A leucine on a short helix sits in the middle of this site on archaeal small ribosomal subunit protein eS6, with the CDR2 side chains of a 115-residue nanobody gathered around it.

Target sequence: MSQQAAGPRMVLSDPVQKKASTIQLTPQQLTLLIGKRIGETVDGGVFGYKGYLIKITGGSDKDGFPMRPDVSGPRKVRVLLSGGPGFHPRRKPASKRKKKRARRLVKGLRKRVTVRGDTISEAIAQINAILVKKGEQDVAG

Starting nanobody: QLQLVESGGGLVQAGGSMRLSCAASRNINDYAVGWHRQAPGKQRELVAKILGDLTVYADSVKGRFTISRDNTKNTVYLQMNSLKVEDTAVYYCAASDSYSFRSYWGQGTQVTVSS

Predicted complex (target, then binder):
Amino acid sequence: MSQQAAGPRMVLSDPVQKKASTIQLTPQQLTLLIGKRIGETVDGGVFGYKGYLIKITGGSDKDGFPMRPDVSGPRKVRVLLSGGPGFHPRRKPASKRKKKRARRLVKGLRKRVTVRGDTISEAIAQINAILVKKGEQDVAG
Amino acid sequence: QLQLVESGGGLVQAGGSMRLSCAASRNINDYAVGWHRQAPGKQRELVAKILGDLTVYADSVKGRFTISRDNTKNTVYLQMNSLKVEDTAVYYCAASDSYSFRSYWGQGTQVTVSS
């Protein structure tokens, strides 16, 4: 049921408002995004956010493998990791209180994991992005 | 099947302009049509895409390149201004079906920007 009703989704964070929302992408919206890479922006009007830019920060594929900005292309690859997306010694160990010490503890450990590259494709189930207010950043235009 | 033919490529000096054309064998109104480029030794990257009135651009070309469509000619254009040596690549026209996500690709046209 949720697989049929839920096409790919975009999790939008607004760092100014400290809010996050999830939008379901239409096939047309996803088709426009295919080929964009992590770190790139798109006009927010494509998604109903006129006056904003949307900056892609990450995502995951339909199998749950995370996208990595340091892996070029849209394909799954196996990479040797010591940290970051797809490295799960304790699932986000640096996210909370002991972030630096926990990350230092596993720094020397490397593991081959499957990740998705930095480019959006039809295999992506979730896109993570941030809202950037357009007018104040585009004034020099 | 949908066939796409690129034209307009060639050699241009940095700072110059060039227009690429992509002629489709049939109506493309329901396709997202756009341009990708591949520089030597690099992966193919999206340059610009148009679907209906909506456009997207790579950040590296915003403000310099403009994608447009002429529905009476089933043709998509890429106007490239203020060209840089980094824009040197083979440029491919591509059209994507939003429901199947099937893509159709042209043969590519070489754009070379000399300093």

That leucine is target Leu32. Beside it, the nanobody's CDR3 meets target Pro27, Gln28 and Thr31, while its framework reaches the loop and strand from target Gly35 to Thr41. Numbering is sequential along each chain and follows no antibody scheme.

All structures and binding effects here are computed, and none has been checked by experiment. Each mutant is built from and compared with the baseline, the best design so far.

## Mutant 1: F101Y

My guess, from the prediction, is that F101Y greatly weakens binding. In the baseline, CDR3 Phe101 rests against target Pro27, Leu30, Ile34 and Glu122, a mostly nonpolar patch suited to an aromatic ring. Tyrosine adds only a hydroxyl, yet the mutant has no reliable placement on the target, so there are no new contacts to explain the loss. The starting design remains the baseline.

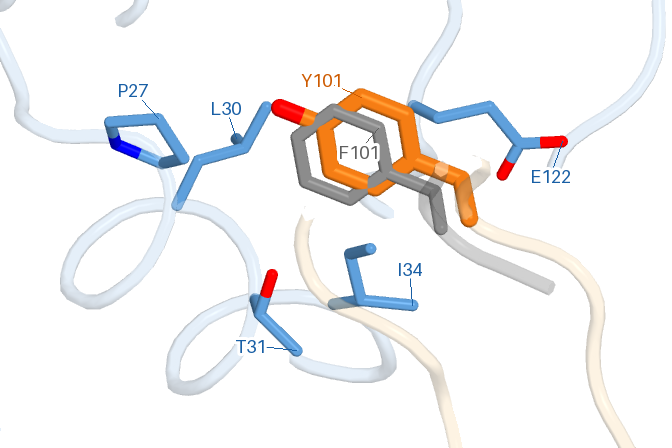
F101Y beside target Pro27, Leu30, Ile34 and Glu122, with the old side chain gray, the new one orange and target residues blue. Dashes in these pictures mark polar contacts in a single prediction; the text follows the consensus of the predictions, so the two can differ.

## Mutant 2: S98I and S103T

The predicted grip of the S98I, S103T mutant tightens. CDR3 Ser98 touches target Pro27 and Gln28 and hydrogen-bonds to Thr31. Isoleucine gives up that bond and the Pro27 contact, lying against Gln28 and Thr31, so nonpolar packing may be worth more here. Binder position 103 makes no stable contact before or after, but neither swap is tested alone. Both enter the baseline.

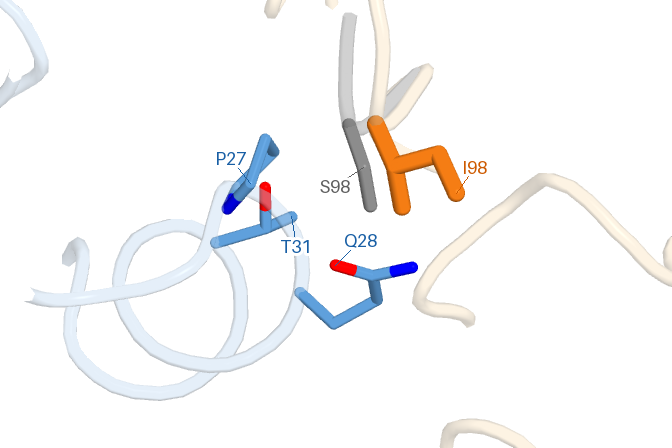
S98I beside target Pro27, Gln28 and Thr31.

## Mutant 3: L51I

L51I on this target: a probable large impairment, as modelled. CDR2 Leu51 lies against target Gln28 and Leu32, whereas the isoleucine mutant cannot be placed with confidence. Moving the branch nearer the backbone may spoil the fit against the helix. Leu51 stays.

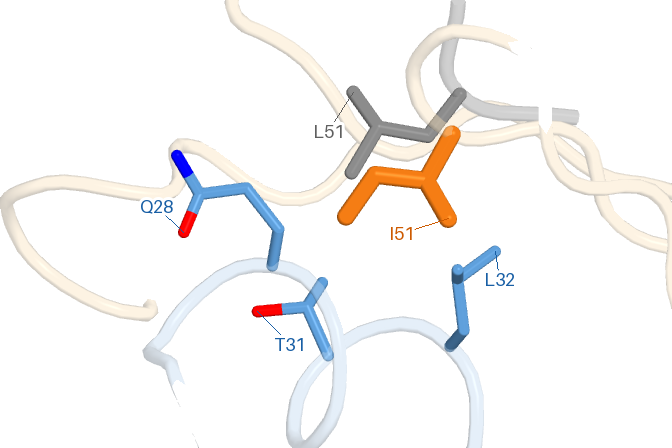
L51I, overlaid on the baseline pose, near target Gln28, Thr31 and Leu32.

## Mutant 4: F101W

With F101W in place, the modelled binder appears to fall far short of the baseline. Binder Phe101's contacts with target Pro27, Leu30, Ile34 and Glu122 give way to an uncertain pose. The larger indole may not fit this patch, and the swap is dropped.

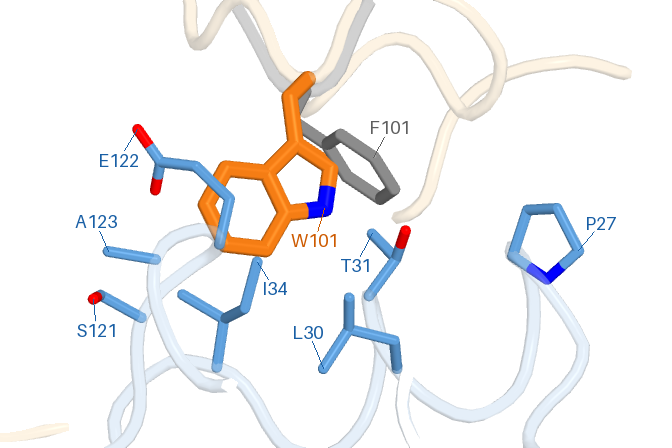
F101W, overlaid on the baseline pose, among target Pro27, Leu30, Ile34 and Ser121 to Ala123.

## Mutant 5: I98W

The model's output for I98W is severely impaired binding. Binder Ile98 sits against target Gln28 and Thr31, but with tryptophan no dependable complex emerges. A bulky, rigid ring is perhaps too much so close to the helix. Ile98 stays.

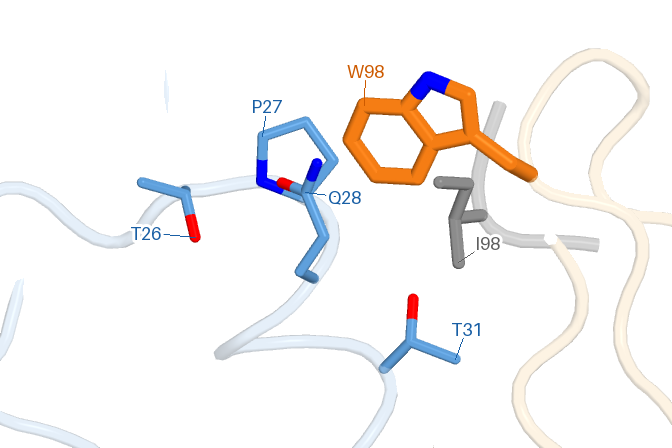
I98W, overlaid on the baseline pose, near target Thr26, Pro27, Gln28 and Thr31.

## Mutant 6: S96T

According to the prediction, the S96T mutant binds better than the baseline. CDR3 Ser96 only grazes target Thr31, while threonine packs against it. The added methyl group probably fills a small gap without sacrificing the hydroxyl. S96T is carried forward.

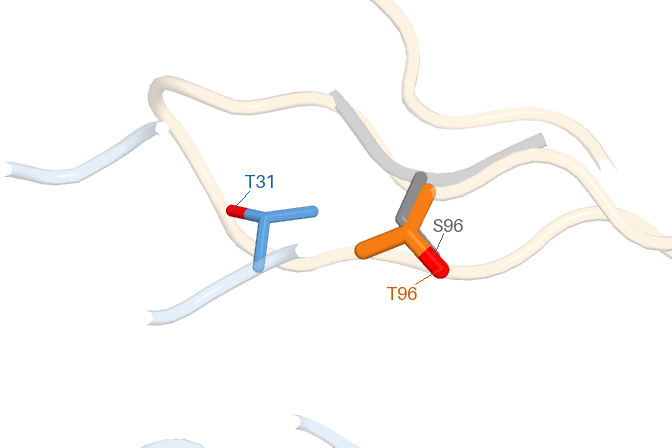
S96T beside target Thr31.

## Mutant 7: L51Y

I expect from the model that L51Y weakens binding sharply. Binder Tyr51 touches target Gln28 and Leu32 just as leucine does, so the contacts do not explain the drop. Taken with L51I, it suggests that leucine's particular shape matters here. The baseline is unchanged.

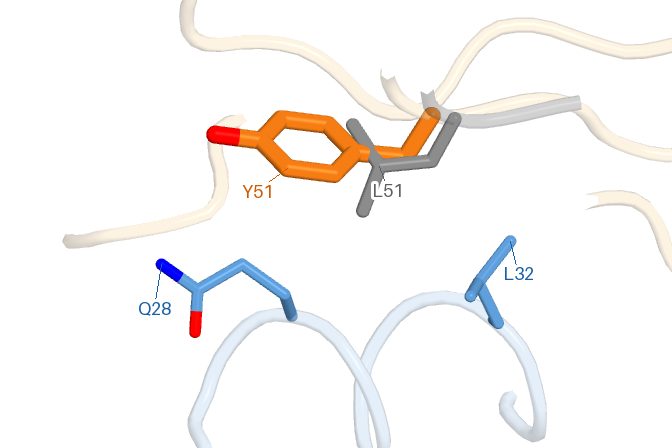
L51Y beside target Gln28 and Leu32.

## Mutant 8: A32V, L51I, T96S and F101L

The computed grip loosens greatly with A32V, L51I, T96S and F101L. In the baseline, binder Ala32 (CDR1) and Thr96 meet target Thr31, binder Leu51 meets target Gln28 and Leu32, and binder Phe101 covers its nonpolar patch. The mutant has no trustworthy pose. L51I is damaging alone and T96S undoes a gain, so the other two swaps cannot be judged. None is kept.

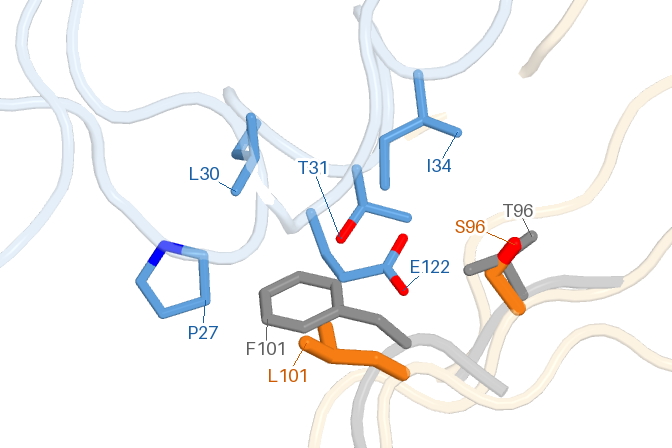
F101L and T96S, overlaid on the baseline pose, near target Pro27, Leu30, Thr31, Ile34 and Glu122.

## Mutant 9: L54F

L54F on this target: a probable impairment in predicted binding. CDR2 Leu54 touches target Leu32 and Val46, and phenylalanine keeps both while also reaching Gly45. The wider contact does not pay, possibly because a flat ring fits these aliphatic side chains less snugly. Leu54 stays.

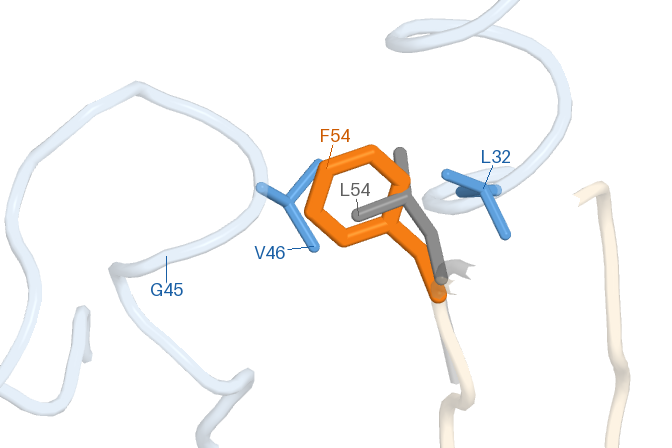
L54F beside target Leu32, Gly45 and Val46.

## Mutant 10: K49P, T55F, Y57D and F101S

With K49P, T55F, Y57D and F101S in place, the binder is predicted to underperform the baseline badly. In the baseline's CDR2, Lys49 hydrogen-bonds to the backbone of target Thr31 and Ile34 and leans on Leu32. Binder Thr55 skims target Val46, and the backbone of binder Tyr57 bonds to target Lys36.

The mutant finds no convincing position. Proline cannot donate lysine's hydrogen bonds and serine removes the ring at 101, but the blame cannot be apportioned. All four swaps are dropped.

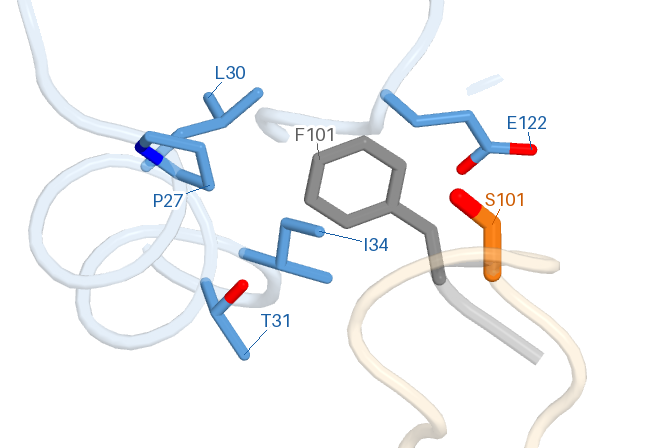
F101S, overlaid on the baseline pose, near target Pro27, Leu30, Ile34 and Glu122.

## Mutant 11: K49Q, T55M, V56M and I98Q

For K49Q, T55M, V56M and I98Q, the model returns heavily impaired binding. Binder Gln49 still touches target Leu32 but loses lysine's backbone bonds, and binder Gln98 keeps target Thr31 but loses Gln28. Binder Met56 keeps target Leu32 and trades Val42 for Val46, which binder position 55 still only brushes.

The whole pose shifts. Binder Phe101 gains target Thr31, but binder Leu46 leaves target Gly35, and binder Tyr57 and Asp59 lose their respective bonds to target Lys36 and the Thr41 backbone. Losing the lysine anchor could explain the slip, though that swap is not isolated. The baseline stands.

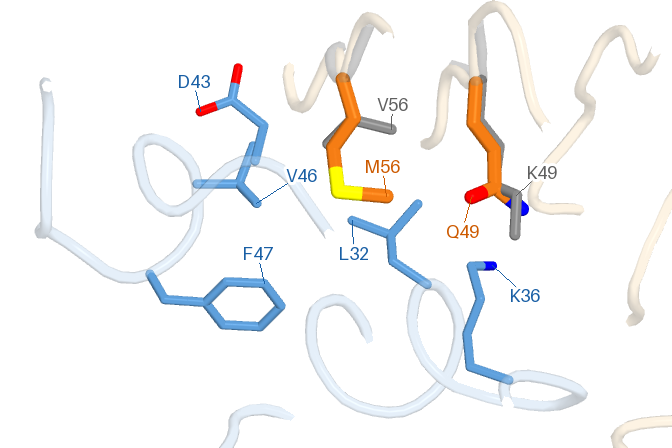
V56M and K49Q near target Leu32, Lys36, Asp43, Val46 and Phe47, with the old binder overlaid on the new pose.

## Mutant 12: I50S

The prediction has the I50S mutant binding worse than the baseline. CDR2 Ile50 hardly reaches target Leu32, and serine makes no lasting contact, so little changes directly at the interface. Isoleucine may instead help hold its neighbours, Lys49 and Leu51, in position. It is retained.

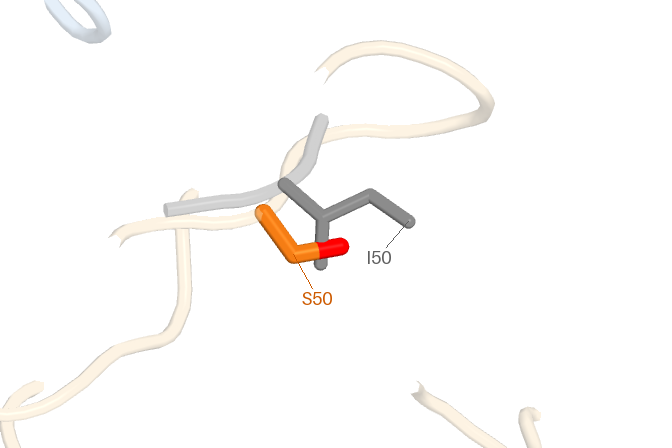
I50S, with no target residue close enough to be drawn.

## Mutant 13: I28V, D53E, D97S and F101Y

My reading of the prediction is that I28V, D53E, D97S and F101Y together strengthen binding. Binder positions 28 (CDR1) and 53 (CDR2) have no persistent target contact before or after, while CDR3 Ser97 newly grazes target Thr31. Binder Tyr101 covers target Pro27, Leu30, Ile34 and Glu122, as phenylalanine does.

F101Y alone does very poorly in the starting design, so its effect seems to depend on the surrounding sequence. The earlier CDR3 swaps or the removal of Asp97's charge may help the loop accommodate it, but the contacts do not single out a cause. All four swaps enter the baseline.

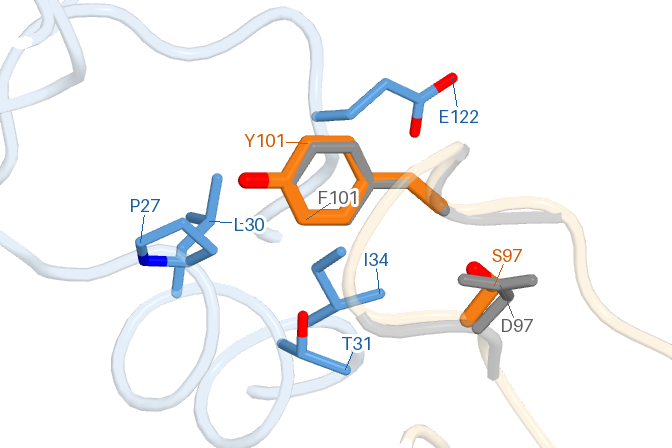
F101Y and D97S near target Pro27, Leu30, Thr31, Ile34 and Glu122.

## Mutant 14: T96Y, S97E, I98S and Y101F

The modelled grip becomes far looser with T96Y, S97E, I98S and Y101F. In the baseline, binder residues 96 to 98 gather around target Thr31, with Tyr101 on the adjacent patch, but the mutant's placement is unresolved. Crowding at 96, renewed negative charge at 97 and lost packing at 98 are all plausible causes. None of the swaps is kept.

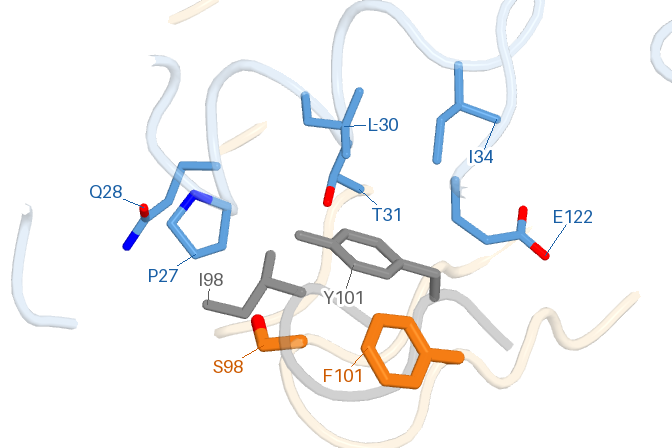
Y101F and I98S, overlaid on the baseline pose, near target Pro27, Gln28, Leu30, Thr31, Ile34 and Glu122.

## Mutant 15: A32L and L54I

A32L with L54I on this target: a probable large impairment, by prediction. Binder Ala32 fits against target Thr31, and binder Leu54 against target Leu32 and Val46, but the mutant yields no credible pose. Leucine may overfill alanine's space, or isoleucine may present an awkward shape at 54. Both swaps are dropped.

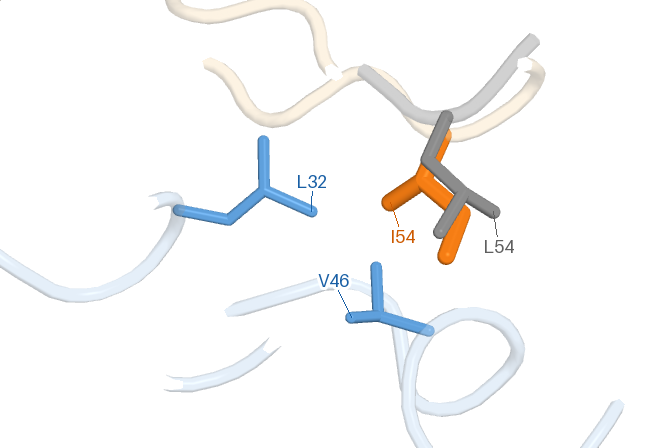
L54I, overlaid on the baseline pose, near target Leu32 and Val46.

## The best design and what the target wants

The best design is mutant 13, which carries I28V, D53E, S96T, D97S, S98I, F101Y and S103T relative to the start. It is predicted to bind far better than the starting nanobody, and its interface is modelled with confidence.

Final sequence: QLQLVESGGGLVQAGGSMRLSCAASRNVNDYAVGWHRQAPGKQRELVAKILGELTVYADSVKGRFTISRDNTKNTVYLQMNSLKVEDTAVYYCAATSIYSYRTYWGQGTQVTVSS

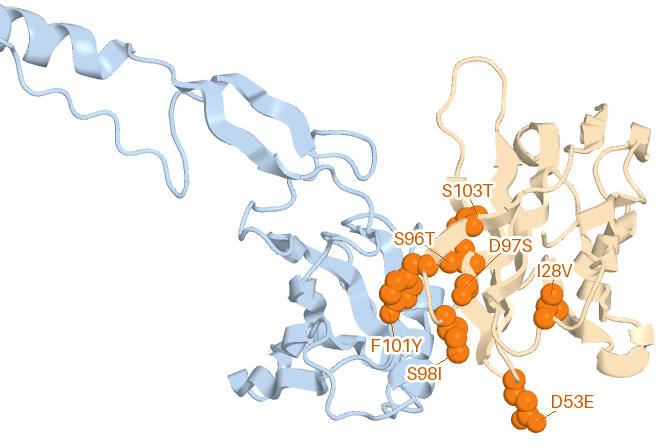
The final complex, with the target pale blue, the binder pale orange and side chains that differ from the start as orange spheres.

The predictions favor compact packing around target Thr31, supplied by binder Ala32, Thr96 and Ile98. Of these, only Thr96 is shown to help when introduced alone. Binder position 101 covers the patch around target Leu30 and Ile34 with a single aromatic ring, either phenylalanine or, in the final sequence context, tyrosine.

Around target Leu32, they favor aliphatic CDR2 side chains: leucine at 51 and 54, valine at 56 and a supporting isoleucine at 50. The best design also keeps its polar anchors, with binder Lys49 bonded to the backbone of target Thr31 and Ile34, the binder Tyr57 backbone to target Lys36, and framework Asp59 and Lys62 to target Thr41.

In the binder, the predictions discourage tryptophan at 98 or 101, isoleucine or tyrosine at 51, phenylalanine at 54 and serine at 50. Enlarging Ala32 and replacing Lys49 also look risky, although those swaps are seen only in combination with others.